# Side-chain substitutions in an antibody Fv against a YolD-like protein

The target is a YolD-like protein from Secundilactobacillus, possibly a single domain of it: MKNMLENAELTAIEAYQNNQVIEVDYQENAVTAKLTGLVNFVSDHDYFYLTRHGKVTQIHFQDVLNIDILHKKWWQLQLQTV

The starting binder is an antibody Fv: VH: QVKLVESGGGVVQPGRSLRLSCEASGFTVSNSPMHWVRQAPGKGLEWVAVIFGFENNKYYADSVKGRFTISRDNSKNTVFMQMDSLRAEDTAVYYCHREPPYGSPIKSYWGQGTLVTVSS VL: DIQMTQSPSTLSASVGDRVTITCRASQSVYKYLAWYQQKAGKAPKLLIYKASTLQSGVPSRFSGSGSETDFTLTISSLQPDDVATYYCQQDSSIRITFGQGTKVEIK

Predicted starting complex, target first:
């Protein structure tokens, strides 16, 4: 069985390699945040970058509470011309 | 073997422009966030800018915002920094820096730097 | 931006001495902190990342500790090859920041 940290790493790498959209629940200080986007890069320093609507967010794997691959393509999230 | 080679530095008067280049080899430059970091003579390291691969997202230090532009040409595997309205305080060695991707055996990548001197 | 403050600014010690350098962040960076060594005329070289993980090929006399806001780089037995300036760097943010540096000299 894999722990949450290892599962988050494998999910982010899979989504990055397959250009899949993810939804991430993560702890930011004392607040839970939720973000949907595309994995832009997975660092060897235990974080990844998630991009959404031209904004990049750095998320550290240890802060991930939940991560899911969504069944939609990046362009489906973009309702306007890119 | 991963290499980063900066070029384009020189001596210019205040108010003029320079364009720096960082040519990468051994990896595809669009697959990693790429940074410019500068160091004024006798001073510490100062982050300047980053460009991301997807969507070309760009972020700048407040000290250079509006004057410097980071960009990338994937066909040349090269990152650029256009520096406009140069000031004396921009005098520094400018380094190109690559973030290490997951699974990389090397955890930090820096070029040798290129010197920019802004003087009247 | 997260400010990183190093102490001391300059340190002079004898070969074989134990050397410690401290770095304080203006807000928690958890353990997302790196230490770099820079010798005159050269690019920075990574020594330690994630506060305490030693980069491959770095001598074991180097070690790092700390979390949150307070971090320490230790050289257990100073060698002539260790004459350099040392920088801490946080990567808890896209806008990375560096300490002002600590110059280490042999007395």

Residues are numbered sequentially along each chain. Binder residues are labelled VH or VL.

The site centres on target strand residues, including F41, Y47, Y49, V56 and H60. Beside them lie the target's loop residues D44 and H45 and helical residues such as E9, I13 and D63, so the surface mixes aromatic rings with acidic groups.

All structures and binding changes here are computed, and none has been checked by measurement. Each design is compared with the working design, the best one so far.

## VH S104Y

With VH S104Y, in CDR-H3, predicted binding is much weaker. The serine only grazes target D44, and the tyrosine variant cannot be placed reliably on the target. A bulky ring may disturb the loop, but the contacts do not reveal the cause. Serine stays.

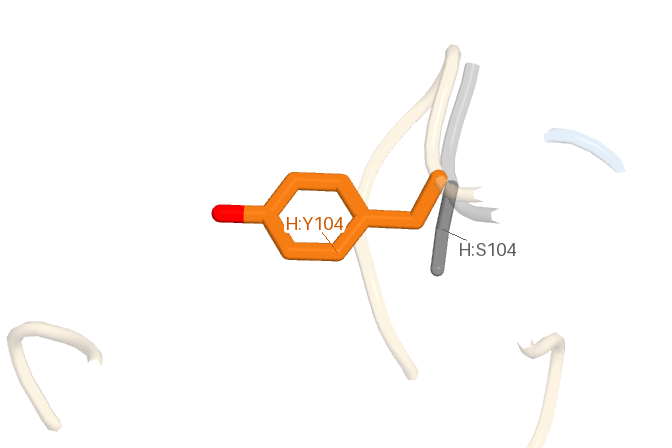
VH S104Y has no target residue near enough to draw; close-ups show the old side chain in gray, the new in orange and target residues in blue. Here and below, any dashes link polar atoms that lie close in one sampled model; the description keeps to bonds found in a majority of the models.

## VH Y59D

The CDR-H2 substitution VH Y59D is predicted to bind more weakly. The tyrosine lies against target V56 and hydrogen bonds to its backbone, whereas aspartate makes no lasting contact. It is probably too short and too polar to cover a valine. Contacts from VH F52 to target N40 and VH E55 to target W74 also disappear, and tyrosine is retained.

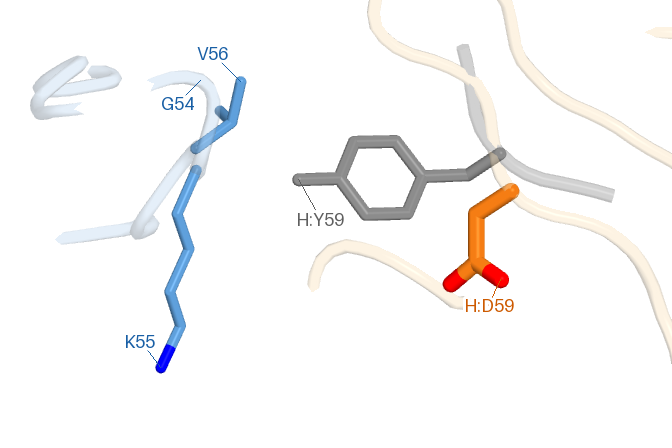
VH Y59D is shown with target G54, K55 and V56.

## VH Y102K/VL Y30R

Together, VH Y102K in CDR-H3 and VL Y30R in CDR-L1 give stronger predicted binding. VH Y102 rests against target I13 and V42. The lysine gives up I13, preserves the backbone hydrogen bond with V42, touches D44 and forms salt bridges with target E9 and D46. At VL 30, a tyrosine that only brushes target Q62 becomes an arginine paired with target D63.

Both positive side chains meet acidic partners, which plausibly explains the gain, although neither can be credited separately. Both enter the working design.

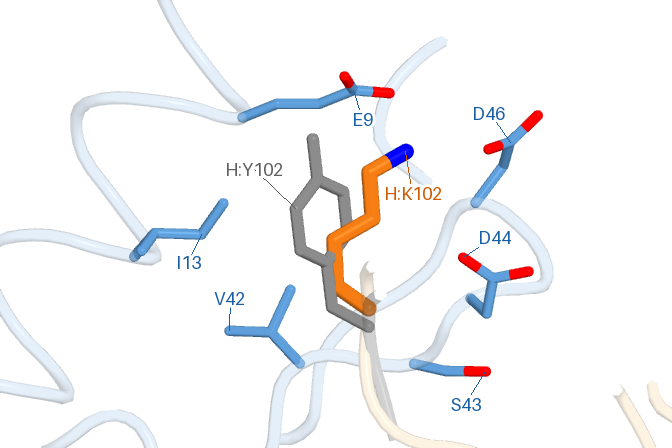
VH Y102K is shown with target E9, I13, V42, S43, D44 and D46.

## VH S104H

VH S104H leaves predicted binding about the same. Histidine trades the serine's faint contact with target D44 for no persistent contact at all, and neighbouring CDR-H3 residues lose some interactions with target D44 and D46. The position therefore tolerates a ring in this design, and the earlier tyrosine result is no general rule against aromatics. Serine remains.

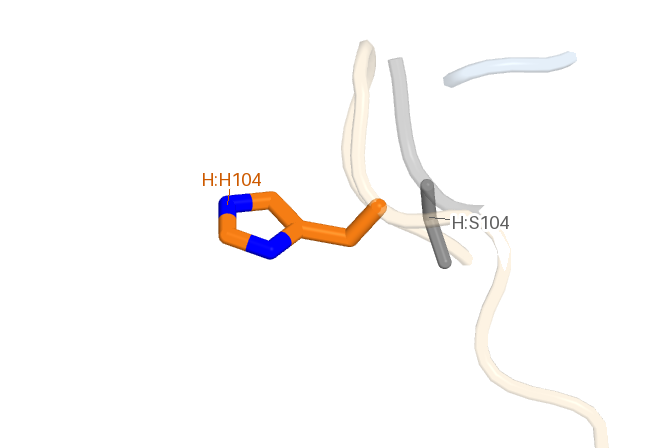
VH S104H is shown alone, as no target residue is near enough to draw.

## VH N31V

Predicted binding is essentially unchanged by VH N31V in CDR-H1. The asparagine's backbone hydrogen bonds to target Y16, while valine only skims target Y16, N40 and F41. That bond seems to contribute little, and the substitution is not adopted.

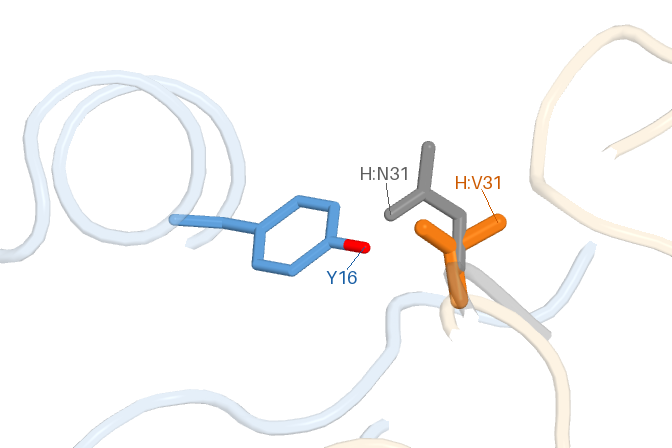
VH N31V is shown with target Y16.

## VL I94D

The design carrying VL I94D, in CDR-L3, is predicted to bind more weakly. Isoleucine sits against target Y49 and V56, but aspartate leaves both and only grazes target Q58. A carboxylate is costly to strip of water and makes a poor partner for nonpolar surface, so this position likely needs a hydrophobic group. Isoleucine is kept.

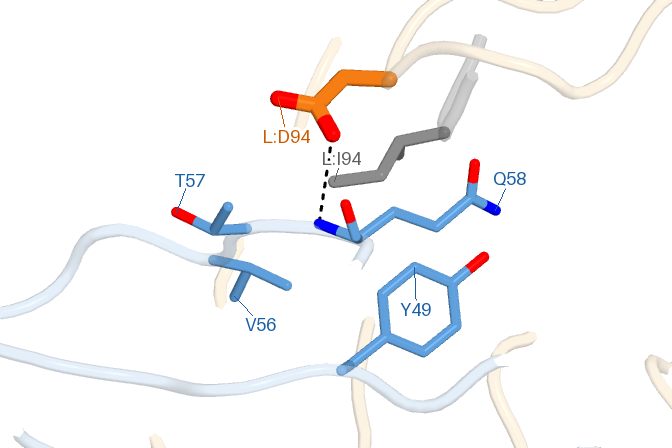
VL I94D is shown with target Y49, V56, T57 and Q58.

## VH E99G

VH E99G, in CDR-H3, makes predicted binding much weaker. The glutamate lies against target F41 and Y49 and hydrogen bonds to target Y47 and Y49, a good fit for a carboxylate that can accept bonds from tyrosine hydroxyls. With glycine, no dependable complex emerges. Losing those interactions is a likely cause, and added loop flexibility may contribute. Glutamate stays.

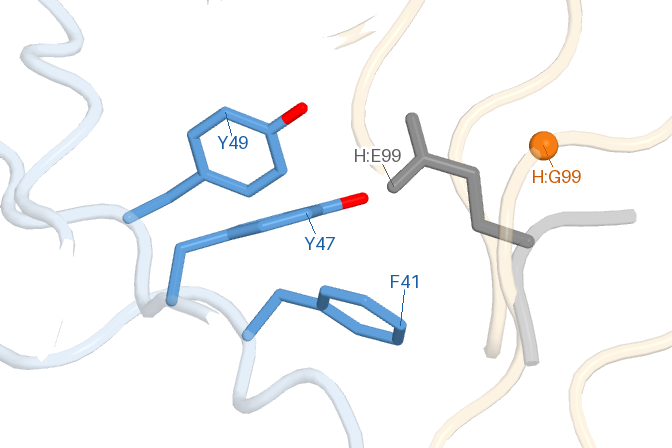
VH E99G is shown with target F41, Y47 and Y49.

## VL S92A

For VL S92A in CDR-L3, predicted binding hardly differs. Serine and alanine both make only glancing contact with target Q58 and H60, so the hydroxyl appears dispensable. The working design keeps serine.

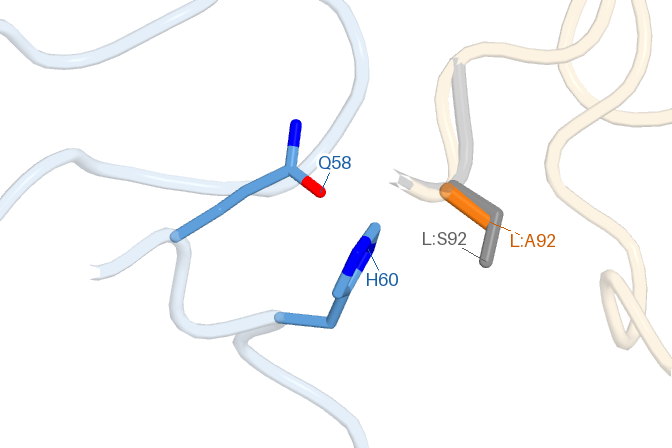
VL S92A is shown with target Q58 and H60.

## VH N57F/VH K102P

Combining VH N57F in CDR-H2 with VH K102P gives much weaker predicted binding. VH N57 hydrogen bonds to the backbone of target G54 and touches V56. VH K102 supplies salt bridges and a backbone hydrogen bond with target V42.

The variant has no trustworthy placement, so any explanation is inference. Phenylalanine lacks the asparagine's polar amide, and proline has neither a charge nor a backbone NH. Either could be responsible, and neither is carried forward.

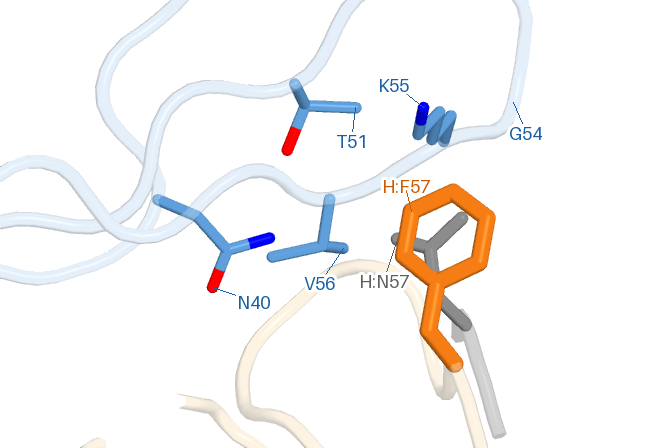
VH N57F is shown with target N40, T51, G54, K55 and V56.

## VH F52L/VH F54Q

The CDR-H2 pair VH F52L/VH F54Q is predicted to bind much more weakly. VH F52 covers target N40, Y49 and V56, and leucine retains Y49 and V56. VH F54 lies against target L38, T51 and W74 and bonds to N40 through its backbone, while glutamine merely brushes N40. VH Y59 also loses its hold on target V56. Reduced nonpolar coverage is a plausible cause, and both phenylalanines remain.

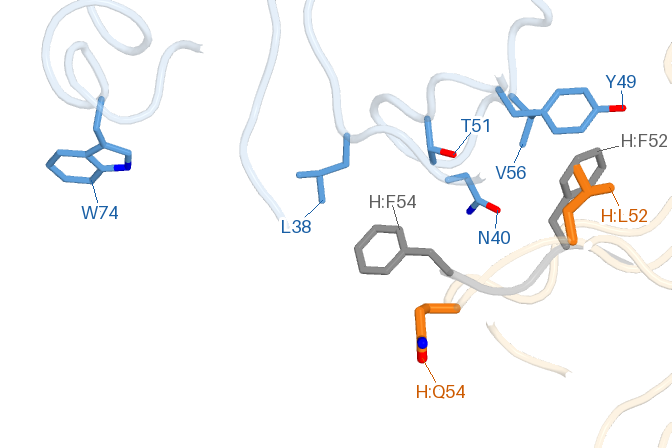
VH F52L and VH F54Q are shown with target L38, N40, Y49, T51, V56 and W74.

## VH F52L

On its own, VH F52L gives weaker predicted binding. Leucine reaches the same target residues as phenylalanine, N40, Y49 and V56, so its immediate partners do not explain the decline. Losses elsewhere, including VL D91 against target Y47, suggest a subtly altered fit.

The decline is smaller than for the preceding pair, implying that VH F54Q adds a cost of its own alongside leucine. VH F52 is kept.

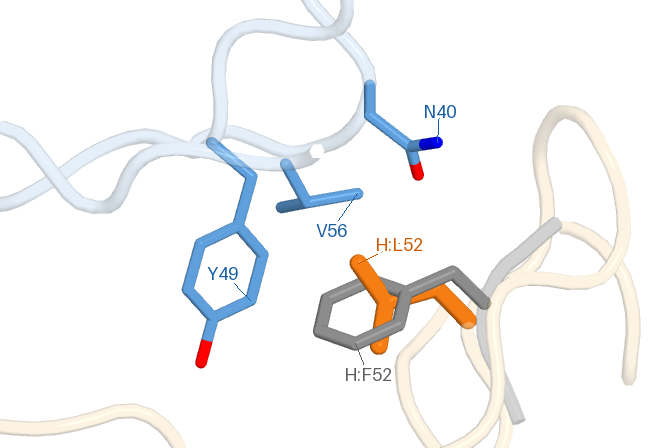
VH F52L is shown with target N40, Y49 and V56.

## VH F52I/VL I94L

With VH F52I/VL I94L, predicted binding stays roughly level. Both new side chains still cover target Y49 and V56, though VH I52 no longer reaches N40. VH F54 gains contact with target N40, and VH Y59 loses target V56.

An aromatic ring at VH 52 is thus not indispensable. Isoleucine may fit better than leucine there, or VL I94L may compensate; this pair cannot distinguish the two. Neither substitution is adopted.

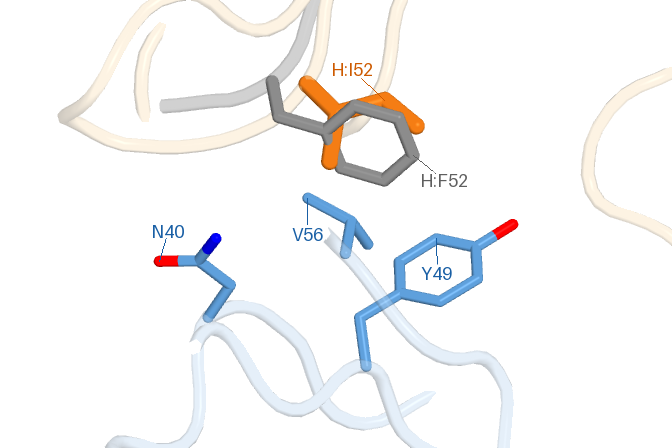
VH F52I is shown with target N40, Y49 and V56.

## VL I96W

VL I96W, in CDR-L3, is predicted to bind more tightly. Neither residue makes sustained contact with the target, so direct contacts offer no explanation. Elsewhere, VL Y32 gains a hydrogen bond to target D63, and VH K102 settles against target E9 while losing its salt bridge with D46. Hydrogen bonds from VH N31 and VH E55 also go.

This position typically lies near the junction of VH and VL, where a larger ring could reposition the loops. Tryptophan joins the working design.

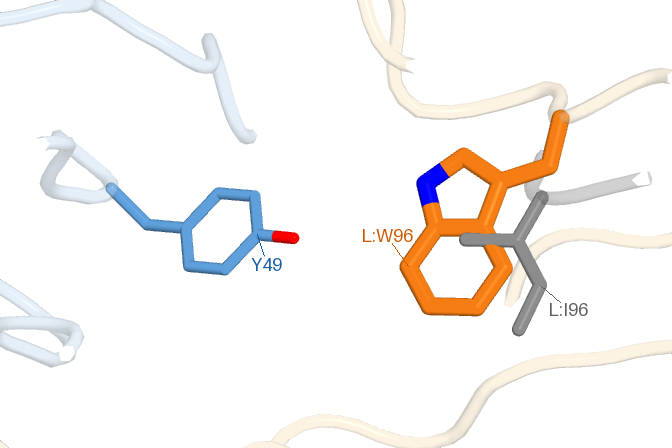
VL I96W is shown with target Y49.

## VH F52K/VH E99Y

Predicted binding is much weaker for VH F52K/VH E99Y. The original residues both contact target Y49, and the variant yields no credible arrangement with the target. Lysine would bring charge to the nonpolar patch at target Y49 and V56, while tyrosine would replace the carboxylate that bonds to target Y47 and Y49. Their effects cannot be separated, and both are dropped.

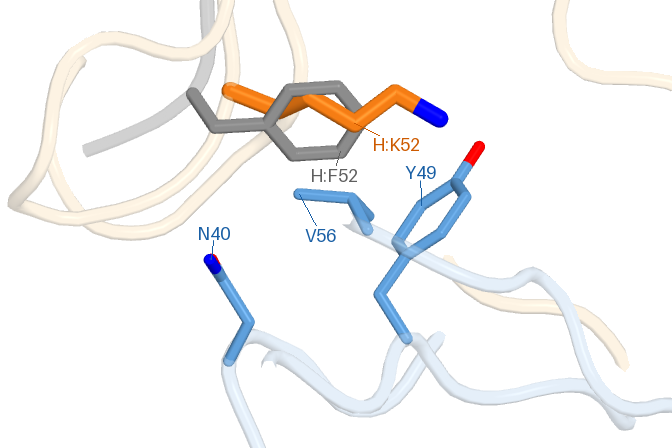
VH F52K is shown with target N40, Y49 and V56, with the variant superimposed on the earlier design's pose.

## VL Y32T

VL Y32T, in CDR-L1, leads to stronger predicted binding. The tyrosine touches target H60, Q62 and D63 and hydrogen bonds to Q62 and D63. Threonine instead rests against target Y47 and H60. Meanwhile, VL R30 gains contact and a hydrogen bond with target H60, and VH K107 gains packing against target D44, although VL Q55 loses its bond to target H45.

The smaller side chain may let its neighbours approach more closely, outweighing the lost bonds. It is carried forward.

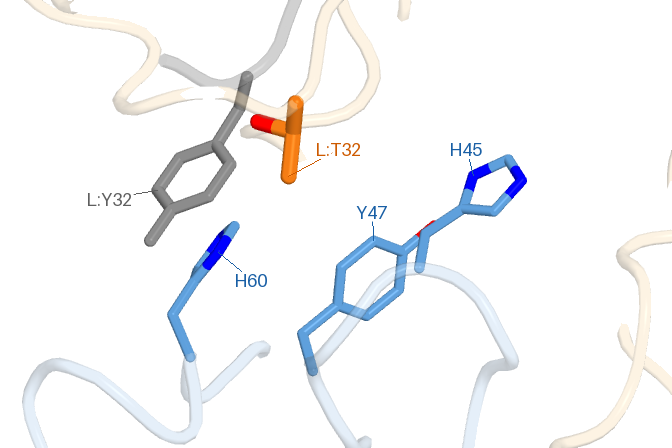
VL Y32T is shown with target H45, Y47 and H60, with the old binder superimposed on the new pose.

## The resulting design

The best design combines VH Y102K with VL Y30R/Y32T/I96W. It is predicted to bind much more tightly than the starting Fv, and its interface is modelled with confidence.

Its sequence is: VH: QVKLVESGGGVVQPGRSLRLSCEASGFTVSNSPMHWVRQAPGKGLEWVAVIFGFENNKYYADSVKGRFTISRDNSKNTVFMQMDSLRAEDTAVYYCHREPPKGSPIKSYWGQGTLVTVSS VL: DIQMTQSPSTLSASVGDRVTITCRASQSVRKTLAWYQQKAGKAPKLLIYKASTLQSGVPSRFSGSGSETDFTLTISSLQPDDVATYYCQQDSSIRWTFGQGTKVEIK

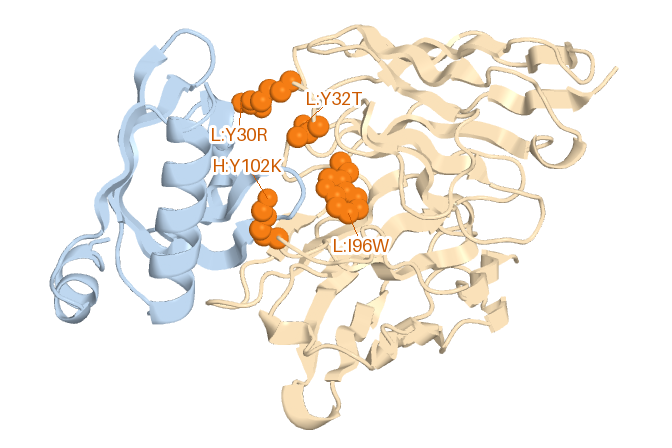
The whole final complex is shown with the target in pale blue, the binder in pale orange and side chains that differ from the start as orange spheres.

## What this target wants from a binder

The predictions favor hydrophobic coverage of the target's strands. VH F52 and VL I94 cover target Y49 and V56, VH Y59 adds to V56, and VH F54 covers target L38 and T51. Shape matters too, since even a conservative substitution can weaken predicted binding. Within this surface, they favor glutamate at VH 99 to meet target Y47 and Y49.

Around the edge, the predictions favor positive side chains, supported as a pair: VH K102 by target E9 and VL R30 by target D63. They also favor the small threonine at VL 32 and, apparently indirectly, tryptophan at VL 96. VH 31 and VL 92 tolerate the substitutions tried.

The predictions argue against aspartate at VH 59 or VL 94, glycine at VH 99, tyrosine at VH 104 and leucine alone at VH 52. Less certainly, because the evidence comes from pairs, they discourage charge at VH 52, polarity at VH 54 and substitutions that could break hydrogen bonds to the target's backbone at G54 and V42.